Antibody Fv mutants against an archaeal KEOPS complex Pcc1-like subunit

The target was a Pcc1-like subunit of the KEOPS complex, from Archaea.

Target sequence: MIVKTERPEVVAGALSPELAERIPRTKVSVESRAGEVAITIEADDQTALRAALNSYIRWANVAEETAKEAGRR

Starting antibody Fv, heavy chain (HC) and light chain (LC): VH: EVKLEESGGGLVQPGGSMKLSCAASGFKNLFYIIDWVRQSPEKGLEWVAEIMSPDFDGATNYAESVKGRFTISRDDSRSVVYLQMNNLKPEDTGIYYCTGIVSDYWGQGTTLTVSS VL: DIVLTQSPASLAVSLGQRATISCRASESVTEGGYSDFNWFQQKAGQPPKFLIYATSRLASGVPARFSGSGSGTDFSLIIHPVEEDDTAVYFCQQAYELPTTFGGGTKLEIK

Backbone model:
């Protein structure tokens, strides 16, 4: 999953605390890249994959909105 | 701004076919998972089908009541998701919504009526 | 399939008071302390609107007078204080497993 953002380090940092104990039967890694954040999800089954996708998509949108507001100050 | 707009609903006889479209616009970090959810007075809200982006192998899932009759598909170059509905039954009647990002975004819905 | 049973089916609440809507799942929707359980508001003639995700987290733009709680099989939506704009039908949803399922709805009216 790729999240396009002008503040990749800020978004990646905001997502990192969310990795620890959040979604059963998944492994998630977050990598900052130029203009984007790469989120890799490994899930044991499709139910776990759906839960991880849904959560990380929502969290990434919140993190990006927060990063935009901070950057505009 | 994210917008989802359904189209293609109407009146159809039992056993007939219909194809719904969900056009998406304003996307940033979206379109990874799109669902069809329908609503009727008798059954309330009912999940119908789901499609994931090619990043997740384009995986599809269907409610048991529609499996084998409905096919969800996507055309990412046009930002559209389709629902092909075959062998329609009166119990398929309802308002069909497409939704994105875990139901954060809903279209206005398109109405399907399956009746003689 | 996980069946969600909402109660009550309808309620009338005086302006400024508390509304409590309950939803019970036929199986636990909590795993590892995480509950993928959501609440929606639907006003007449409109699509559902997202209110609460992950049991207790407010969706963007939702006022703090909405709150959610619960775990396992028992979940609640609380609206306090109730305002006239809150007249709607409220639905719970579990997104823990497929098929994702919804409650039958609770109609809230303001006296």
């Amino acid at each position: 999953m790729i999240v396009k953002t002008e503040r990749p380090e800020v978004v990646a940092g905001a997502l990192s605390p969310e990795l620890a104990e959040r979604i059963p039967r998944t492994k998630v890694s977050v990598e900052s890249r130029a203009g984007e954040v790469a989120i890799t999800i490994e899930a044991d089954d499709q139910t776990a994959l759906r839960a991880a996708l849904n959560s990380y998509i929502r969290w990434a949108n919140v993190a990006e909105e927060t990063a935009k507001e901070a950057g505009r100050r | 701004e994210v917008k989802l707009e359904e189209s293609g609903g109407g009146l159809v006889q039992p056993g007939g076919s219909m194809k719904l479209s969900c056009a998406a616009s304003g996307f940033k970090n979206l379109f990874y998972i799109i669902d069809w959810v329908r609503q009727s007075p008798e059954k309330g809200l009912e999940w119908v089908a789901e499609i994931m982006s090619p990043d997740f192998d384009g995986a599809t899932n269907y409610a048991e009541s529609v499996k084998g009759r409905f096919t969800i598909s996507r055309d990412d170059s046009r930002s559209v998701v389709y629902l092909q509905m075959n062998n329609l039954k009166p119990e398929d009647t309802g308002i069909y919504y497409c939704t994105g990002i875990v139901s954060d975004y809903w279209g206005q819905g398109t109405t399907l009526t399956v009746s003689s | 399939d996980i069946v969600l049973t909402q109660s009550p089916a309808s309620l009338a609440v005086s302006l400024g008071q508390r509304a409590t809507i309950s939803c019970r799942a036929s199986e636990s929707v909590t795993e590892g302390g995480y509950s993928d359980f959501n609440w929606f508001q639907q006003k007449a003639g409109q699509p559902p609107k997202f209110l609460i995700y992950a049991t207790s987290r407010l969706a963007s733009g939702v006022p703090a007078r909405f709150s959610g709680s619960g775990s396992g099989t028992d979940f609640s939506l609380i609206i306090h204080p109730v305002e006239e704009d809150d007249t709607a039908v409220y639905f719970c949803q579990q997104a823990y497993e497929l098929p994702t399922t919804f409650g039958g709805g609770t109609k809230l009216e303001i006296k």

The structures and effects given here were all computed, not measured; they are likely, but nobody has verified them at the bench. Residues are numbered sequentially along each chain, and the starting Fv served as the first running best.

1. The first mutant carried four swaps: HC Val102Tyr, HC Asp104Phe, LC Tyr96Gly and LC Leu98Met. With these swaps in, the binder was predicted to end up binding just like the running best, which stayed as it was. HC Val102, in CDR-H3, had lain against target Asn54 and Arg58, with its backbone hydrogen-bonded to Arg58. Tyr102 kept only Asn54, while Phe104, replacing an Asp without steady contact, covered Arg58. In CDR-L3, Met98 stayed against target Arg50 as Leu98 had, and Gly96 gave up a faint touch on Thr47. The likely reading is an exchange, with one CDR-H3 side chain taking over Arg58 from the other.

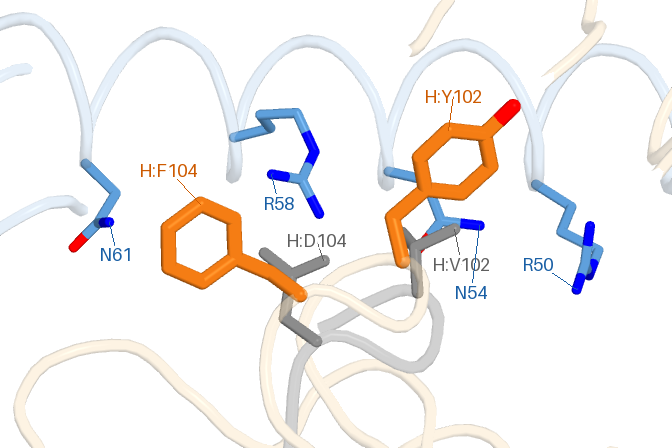
HC Val102Tyr and Asp104Phe near target Arg50, Asn54, Arg58 and Asn61, with the old side chains in gray, the new ones in orange and the target's residues in blue. Only one of the repeated predictions is pictured each time, with dashes for its possible hydrogen bonds; some don't hold up in repeat predictions, and the text doesn't count them.

2. The second mutant paired HC Ala59Asn with LC Asp36Val. Per the model, the pair probably did not alter affinity for the target, and the running best was kept. HC residue 59, in CDR-H2, only grazed target Gln46, whether it was Ala or Asn. LC residue 36, in CDR-L1, was just as marginal against target Ala51, and trading a charged Asp for a greasy Val left that contact as slight as before. Side chains that touch so little probably have little to gain or lose.

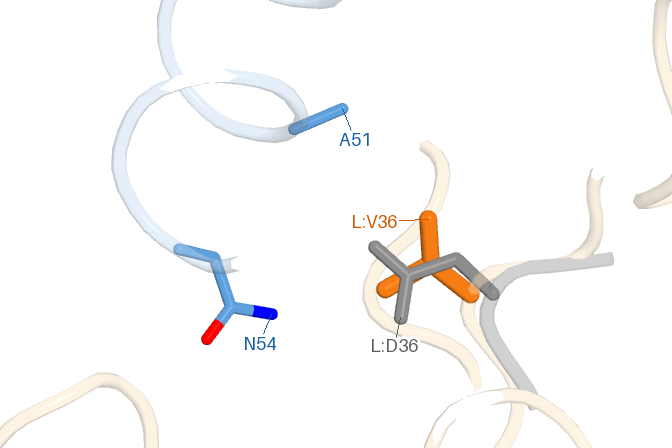
LC Asp36Val beside target Ala51 and Asn54.

3. Here HC Asp104Asn and LC Arg57Glu were examined together. Predicted binding to the target was unaffected by them, so neither was carried forward. Asp104 in CDR-H3 had no steady partner on the target, and Asn104 found none either. LC Arg57, in CDR-L2, was similarly idle, and reversing its charge to Glu created no lasting contact. Elsewhere, HC Lys28 no longer sat close to the like-charged target Lys68, but HC Asn29 lost its packing against target Lys4. With no steady contact at either swapped position, a flat result is unsurprising.

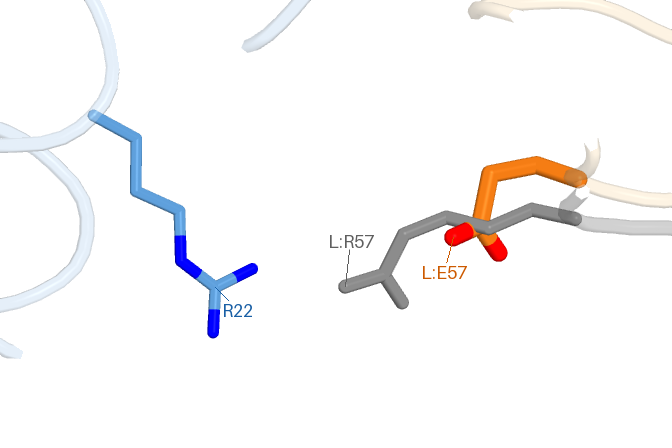
LC Arg57Glu near target Arg22.

4. The fourth mutant combined HC Tyr32Asp and HC Met52Val. In this variant the binder's hold on the target was predicted to be unchanged, and the running best stood. Tyr32, in CDR-H1, had covered target Met1 and Ile57 and hydrogen-bonded to the backbone of Ile2; Asp32 kept only the contact with Ile57. Met52, in CDR-H2, had rested on target Arg50 and Leu53, whereas the shorter Val52 just brushed Leu53. Nearby HC Phe56 also lost its contact with target Leu49. These losses would suggest a penalty, so the contacts do not explain the even result.

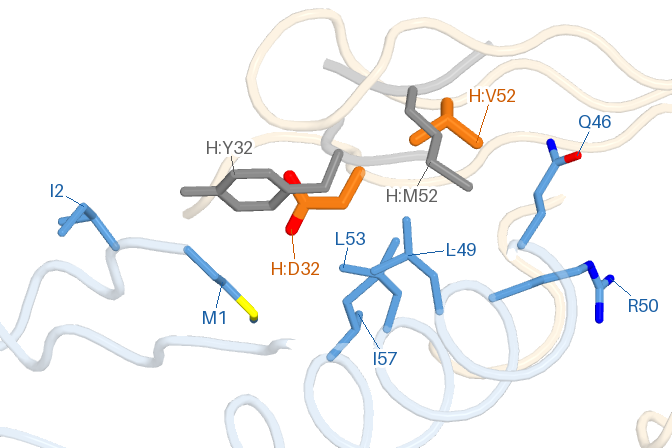
HC Tyr32Asp and Met52Val near target Met1, Ile2, Gln46, Leu49, Arg50, Leu53 and Ile57.

5. The fifth mutant held HC Lys28Leu, HC Tyr32Asp, HC Ile33Arg and LC Leu98Ile. When these were introduced, the complex with the target was predicted to be weaker, and all four were dropped. Lys28 had formed a salt bridge with target Glu64, Tyr32 had made the contacts described above, Ile33 had sat on target Leu53, and LC Leu98 had sat on target Arg50. The model could not place this mutant reliably, so its new contacts cannot be read. Asp32 had been tolerated in the previous mutant, which shifts suspicion toward the other three. One plausible cause is Arg33, a charged side chain where a greasy one had met Leu53.

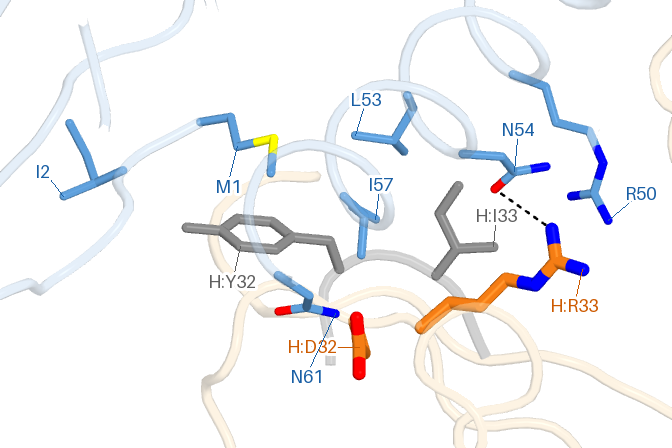
HC Ile33Arg and Tyr32Asp near target Met1, Ile2, Arg50, Leu53, Asn54, Ile57 and Asn61.

6. The sixth mutant brought in HC Phe56Tyr and LC Tyr34Phe. With both swaps, predicted binding held steady, and the running best did not change. HC residue 56, in CDR-H2, lay on target Leu49 and Leu53 as Phe and did the same as Tyr. LC Tyr34, in CDR-L1, had hydrogen-bonded to target Ser55; Phe34 lacks the hydroxyl for that, but packed against target Glu21 and Pro24. HC Ile101 also picked up target Asn54. The new packing by Phe34 may have made up for the lost hydrogen bond.

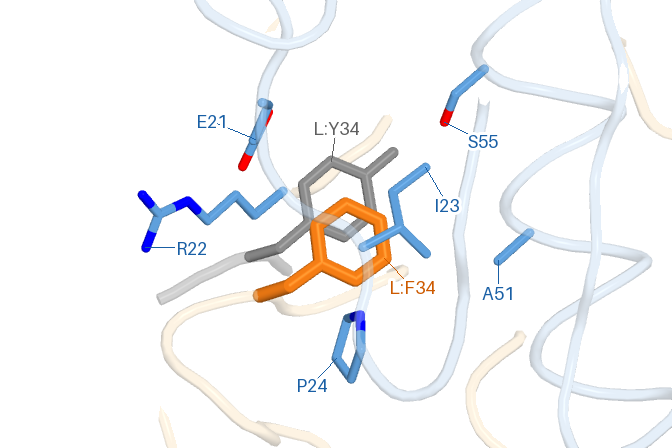
LC Tyr34Phe near target Glu21, Arg22, Ile23, Pro24, Ala51 and Ser55.

7. The seventh mutant had HC Lys28Tyr and LC Tyr34Trp. With these in, the binder was expected to end up binding just like the running best, which again went forward unaltered. Tyr28 gave up the salt bridge between Lys28 and target Glu64, but packed on target Lys4 and hydrogen-bonded to its backbone. In doing so it replaced HC Asn29, which lost its contacts with Lys4 and Glu64. LC Trp34 traded the hydrogen bond to target Ser55 for broad packing on Glu21, Ile23, Pro24 and Trp59. Gains in aromatic packing probably offset the lost polar contacts.

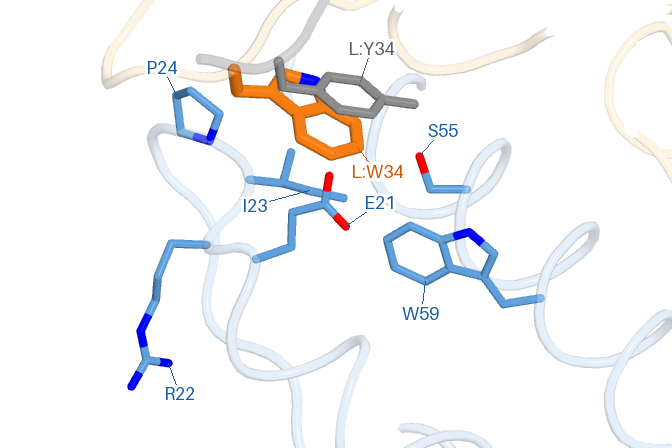
LC Tyr34Trp near target Glu21, Arg22, Ile23, Pro24, Ser55 and Trp59.

8. The eighth mutant joined HC Met52Phe and HC Asp104Glu. Per the model, the pair probably boosted affinity for the target, and both swaps entered the running best. Phe52 reached target Gln46, Leu49 and Leu53, where Met52 had covered Arg50 and Leu53. Glu104, one carbon longer than the Asp that had made no steady contact, formed a salt bridge with target Arg58. HC Ile33 now met Arg50 and HC Asn61 hydrogen-bonded to Gln46, although Asn29 lost contacts with Lys4 and Glu64. A larger aromatic on leucines and a new pairing of opposite charges both fit the gain, but their shares cannot be separated.

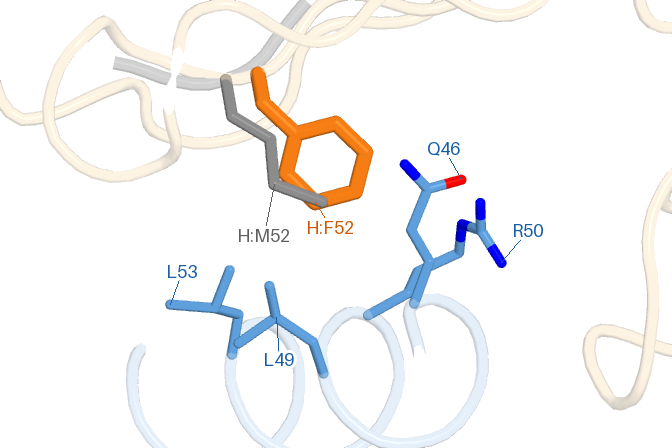
HC Met52Phe near target Gln46, Leu49, Arg50 and Leu53.

9. Here LC Asp36Asn and LC Tyr96Gly were examined. Predicted binding to the target was unaffected by them, and the running best stayed put. Asn36 in CDR-L1 grazed target Ala51 much as Asp36 had. In CDR-L3, removing the whole Tyr96 side chain left only the same faint touch on target Thr47. LC Tyr34 gained some packing on target Glu21. Neither swapped side chain appears to have been doing much at the interface.

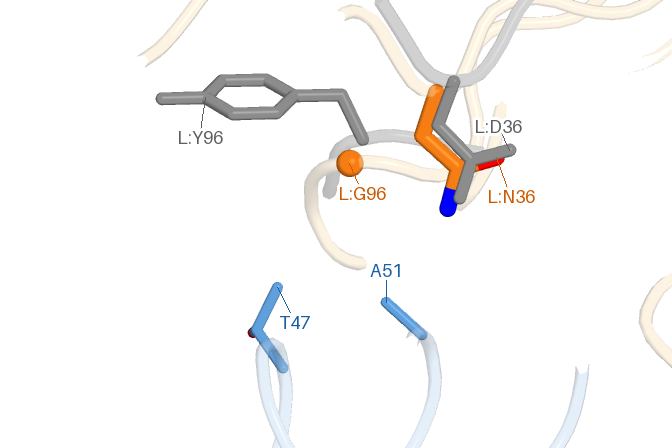
LC Asp36Asn and Tyr96Gly near target Thr47 and Ala51.

10. The tenth mutant combined HC Val102Ala with LC Ala95Glu. In this variant the binder's hold on the target was predicted to be stronger, and both swaps were carried forward. The smaller Ala102 still touched target Asn54 and added a backbone hydrogen bond to it. LC Ala95, in CDR-L3, had no steady contact, whereas Glu95 formed a salt bridge with target Arg50. HC Asp35 also bridged to Arg50, and HC Glu50 packed against it. The added negative charge facing Arg50 is a likely contributor, though the two swaps were not tested apart.

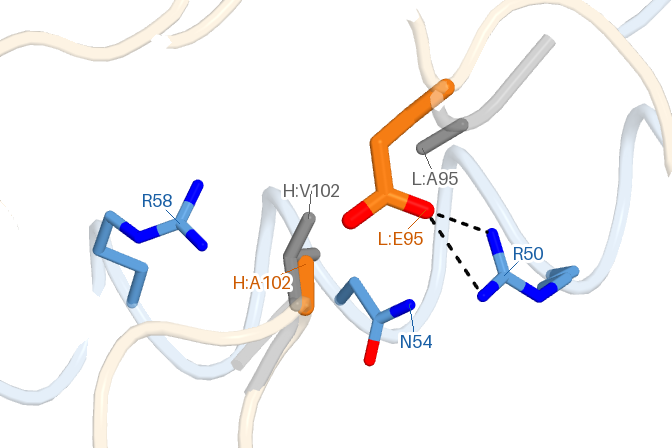
HC Val102Ala and LC Ala95Glu near target Arg50, Asn54 and Arg58.

11. The eleventh mutant paired HC Phe56Tyr with LC Gly32Glu. When they were introduced, the complex with the target was predicted to be tighter, and both joined the running best. Tyr56 kept the packing on target Leu49 and Leu53 and now hydrogen-bonded to the backbone of Met1. LC Gly32, in CDR-L1, had made no steady contact; Glu32 formed a salt bridge with target Arg22 and lay against Pro24. LC Arg57 lost a salt bridge with target Glu18. Tyr56 had been neutral alongside LC Phe34, so Glu32 and its opposite-charge pairing may matter more, but this is not isolated.

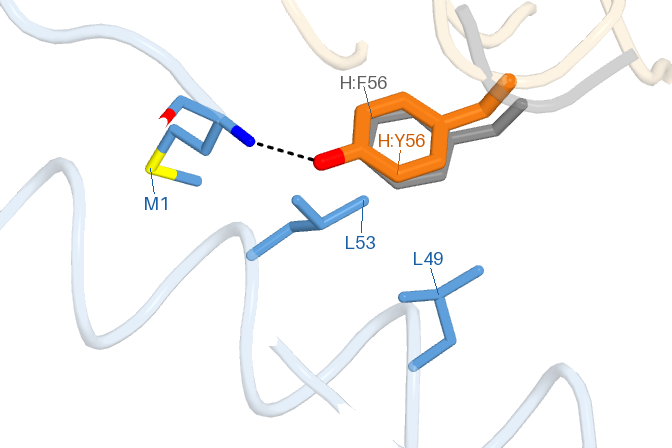
HC Phe56Tyr near target Met1, Leu49 and Leu53.

12. The twelfth mutant carried HC Ile101Asn and LC Thr100Phe. With these swaps, predicted binding held steady, and neither was kept. Asn101, in CDR-H3, still packed on target Ile57 and kept its backbone hydrogen bond to Arg58, but lost Ile101's packing on Arg58. LC Phe100 in CDR-L3 lay firmly against target Arg50, which Thr100 had only grazed. Meanwhile HC Glu50 and LC Leu98 lost their packing on Arg50, and LC Arg57 gained Trp59. The bulky Phe may simply have displaced neighbors from Arg50.

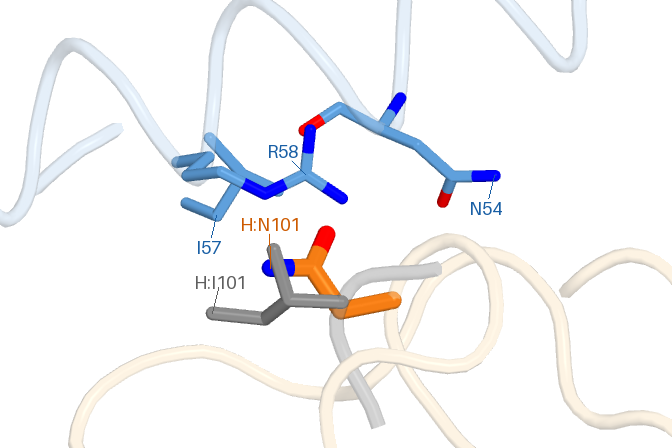
HC Ile101Asn near target Asn54, Ile57 and Arg58.

13. The thirteenth mutant replaced two tyrosines, through HC Tyr32Leu and HC Tyr56Ile. With them in, the binder was predicted to end up a weaker binder, and the running best was retained. Leu32 still covered target Met1 and Ile57 but lost the hydrogen bond to the backbone of Ile2. Ile56 lost both the hydrogen bond to the backbone of Met1 and the packing on Leu49, keeping only Leu53. Leu and Ile have no hydroxyl to offer. Since Asp32 had cost nothing earlier, losing both tyrosines together, or Tyr56 in particular, is the likelier problem.

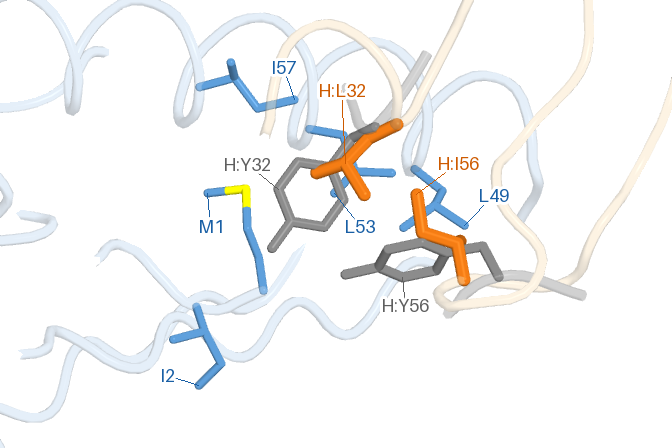
HC Tyr32Leu and Tyr56Ile near target Met1, Ile2, Leu49, Leu53 and Ile57.

14. The fourteenth mutant held HC Phe31Leu, HC Ile101Asn, LC Leu98Tyr and LC Thr100Phe. Per the model, this set probably boosted affinity for the target, and all four swaps entered the running best. Asn101 and Phe100 behaved as they had two mutants earlier, where together they changed nothing. The gain therefore depended on adding Leu31, Tyr98 or both. HC residue 31 had no steady contact before or after, while LC Tyr98 moved from target Arg50 to Thr47. HC Lys28 gained packing on Lys4 and a hydrogen bond to its backbone, and Asn29 gained Ile57. Tyr98 may have left Arg50 free for Phe100, but the contacts do not settle the cause.

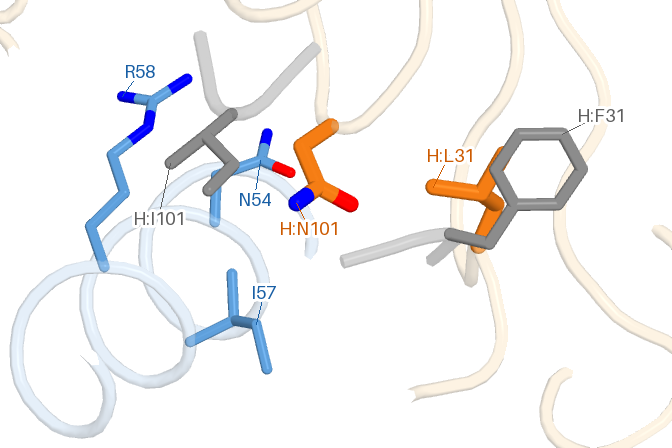
HC Ile101Asn and Phe31Leu near target Asn54, Ile57 and Arg58.

15. Here HC Asn101His and LC Tyr98Thr were examined. Predicted binding to the target was unaffected by them, and the running best remained. His101 kept both of Asn101's contacts, the packing on target Ile57 and the backbone hydrogen bond to Arg58. The smaller LC Thr98 merely grazed target Thr47, where Tyr98 had packed. HC Tyr32 picked up Leu53. Because the hydrogen bond at 101 comes from the backbone, it probably depends little on which side chain is there.

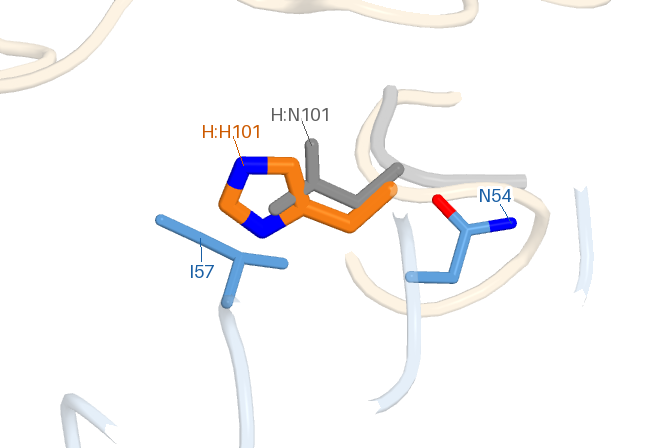
HC Asn101His near target Asn54 and Ile57.

16. The sixteenth mutant combined HC Asn29Gln, HC Phe52Ile, HC Ser103Pro and LC Tyr96Leu. In this variant the binder's hold on the target was predicted to be far weaker, and none of the swaps was kept. Gln29 lost Asn29's packing on target Val3 and its hydrogen bond to the backbone of Lys4. Ile52 kept Gln46 but lost Leu49, Arg50 and Leu53. HC Lys28 lost its contacts with Lys4 and Glu64. Pro103 and LC Leu96 made only faint contacts. The smaller, non-aromatic Ile52 probably covered the leucines poorly, but the four swaps cannot be told apart.

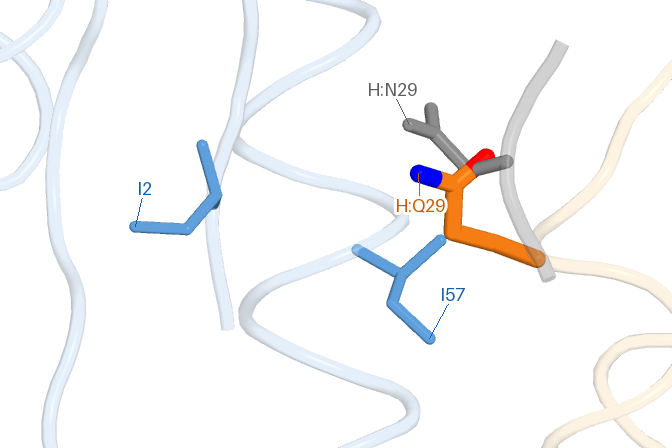
HC Asn29Gln near target Ile2 and Ile57, with the old binder laid onto the new pose.

The overall best was thus the fourteenth mutant, predicted to bind far more strongly than the starting Fv, with moderate confidence in its modelled interface.

Final Fv, HC and LC: VH: EVKLEESGGGLVQPGGSMKLSCAASGFKNLLYIIDWVRQSPEKGLEWVAEIFSPDYDGATNYAESVKGRFTISRDDSRSVVYLQMNNLKPEDTGIYYCTGNASEYWGQGTTLTVSS VL: DIVLTQSPASLAVSLGQRATISCRASESVTEEGYSDFNWFQQKAGQPPKFLIYATSRLASGVPARFSGSGSGTDFSLIIHPVEEDDTAVYFCQQEYEYPFTFGGGTKLEIK

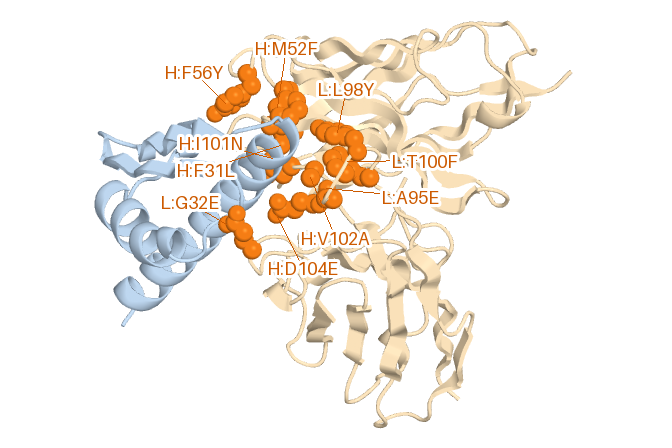
The whole final complex, with the target in pale blue, the binder in pale orange and the side chains that differ from the start as orange spheres.

What this target wants, as far as the predictions go, is negative charge facing its arginines. In the best design, HC Asp35, HC Glu50 and LC Glu95 met Arg50, HC Glu104 met Arg58, and LC Glu31 and Glu32 met Arg25 and Arg22. At HC 104, Asn and Phe brought no gain, while Glu arrived with one.

The predictions also favor aromatics over the greasy patch of Leu49 and Leu53: Phe at HC 52 and Tyr at HC 56. Val52 was tolerated early on, but Ile52 and Ile56 each appeared in losing mutants. LC 34 accepted Tyr, Phe or Trp alike. At the target's first strand, HC Lys28 and Asn29 are worth keeping, although Tyr28 was tolerated.

Best avoided are a charged Arg at HC 33 and the loss of both HC tyrosines, 32 and 56, though every such warning comes from combined swaps. HC 59 and LC 36 barely mattered in the variants tried, so effort is better spent elsewhere.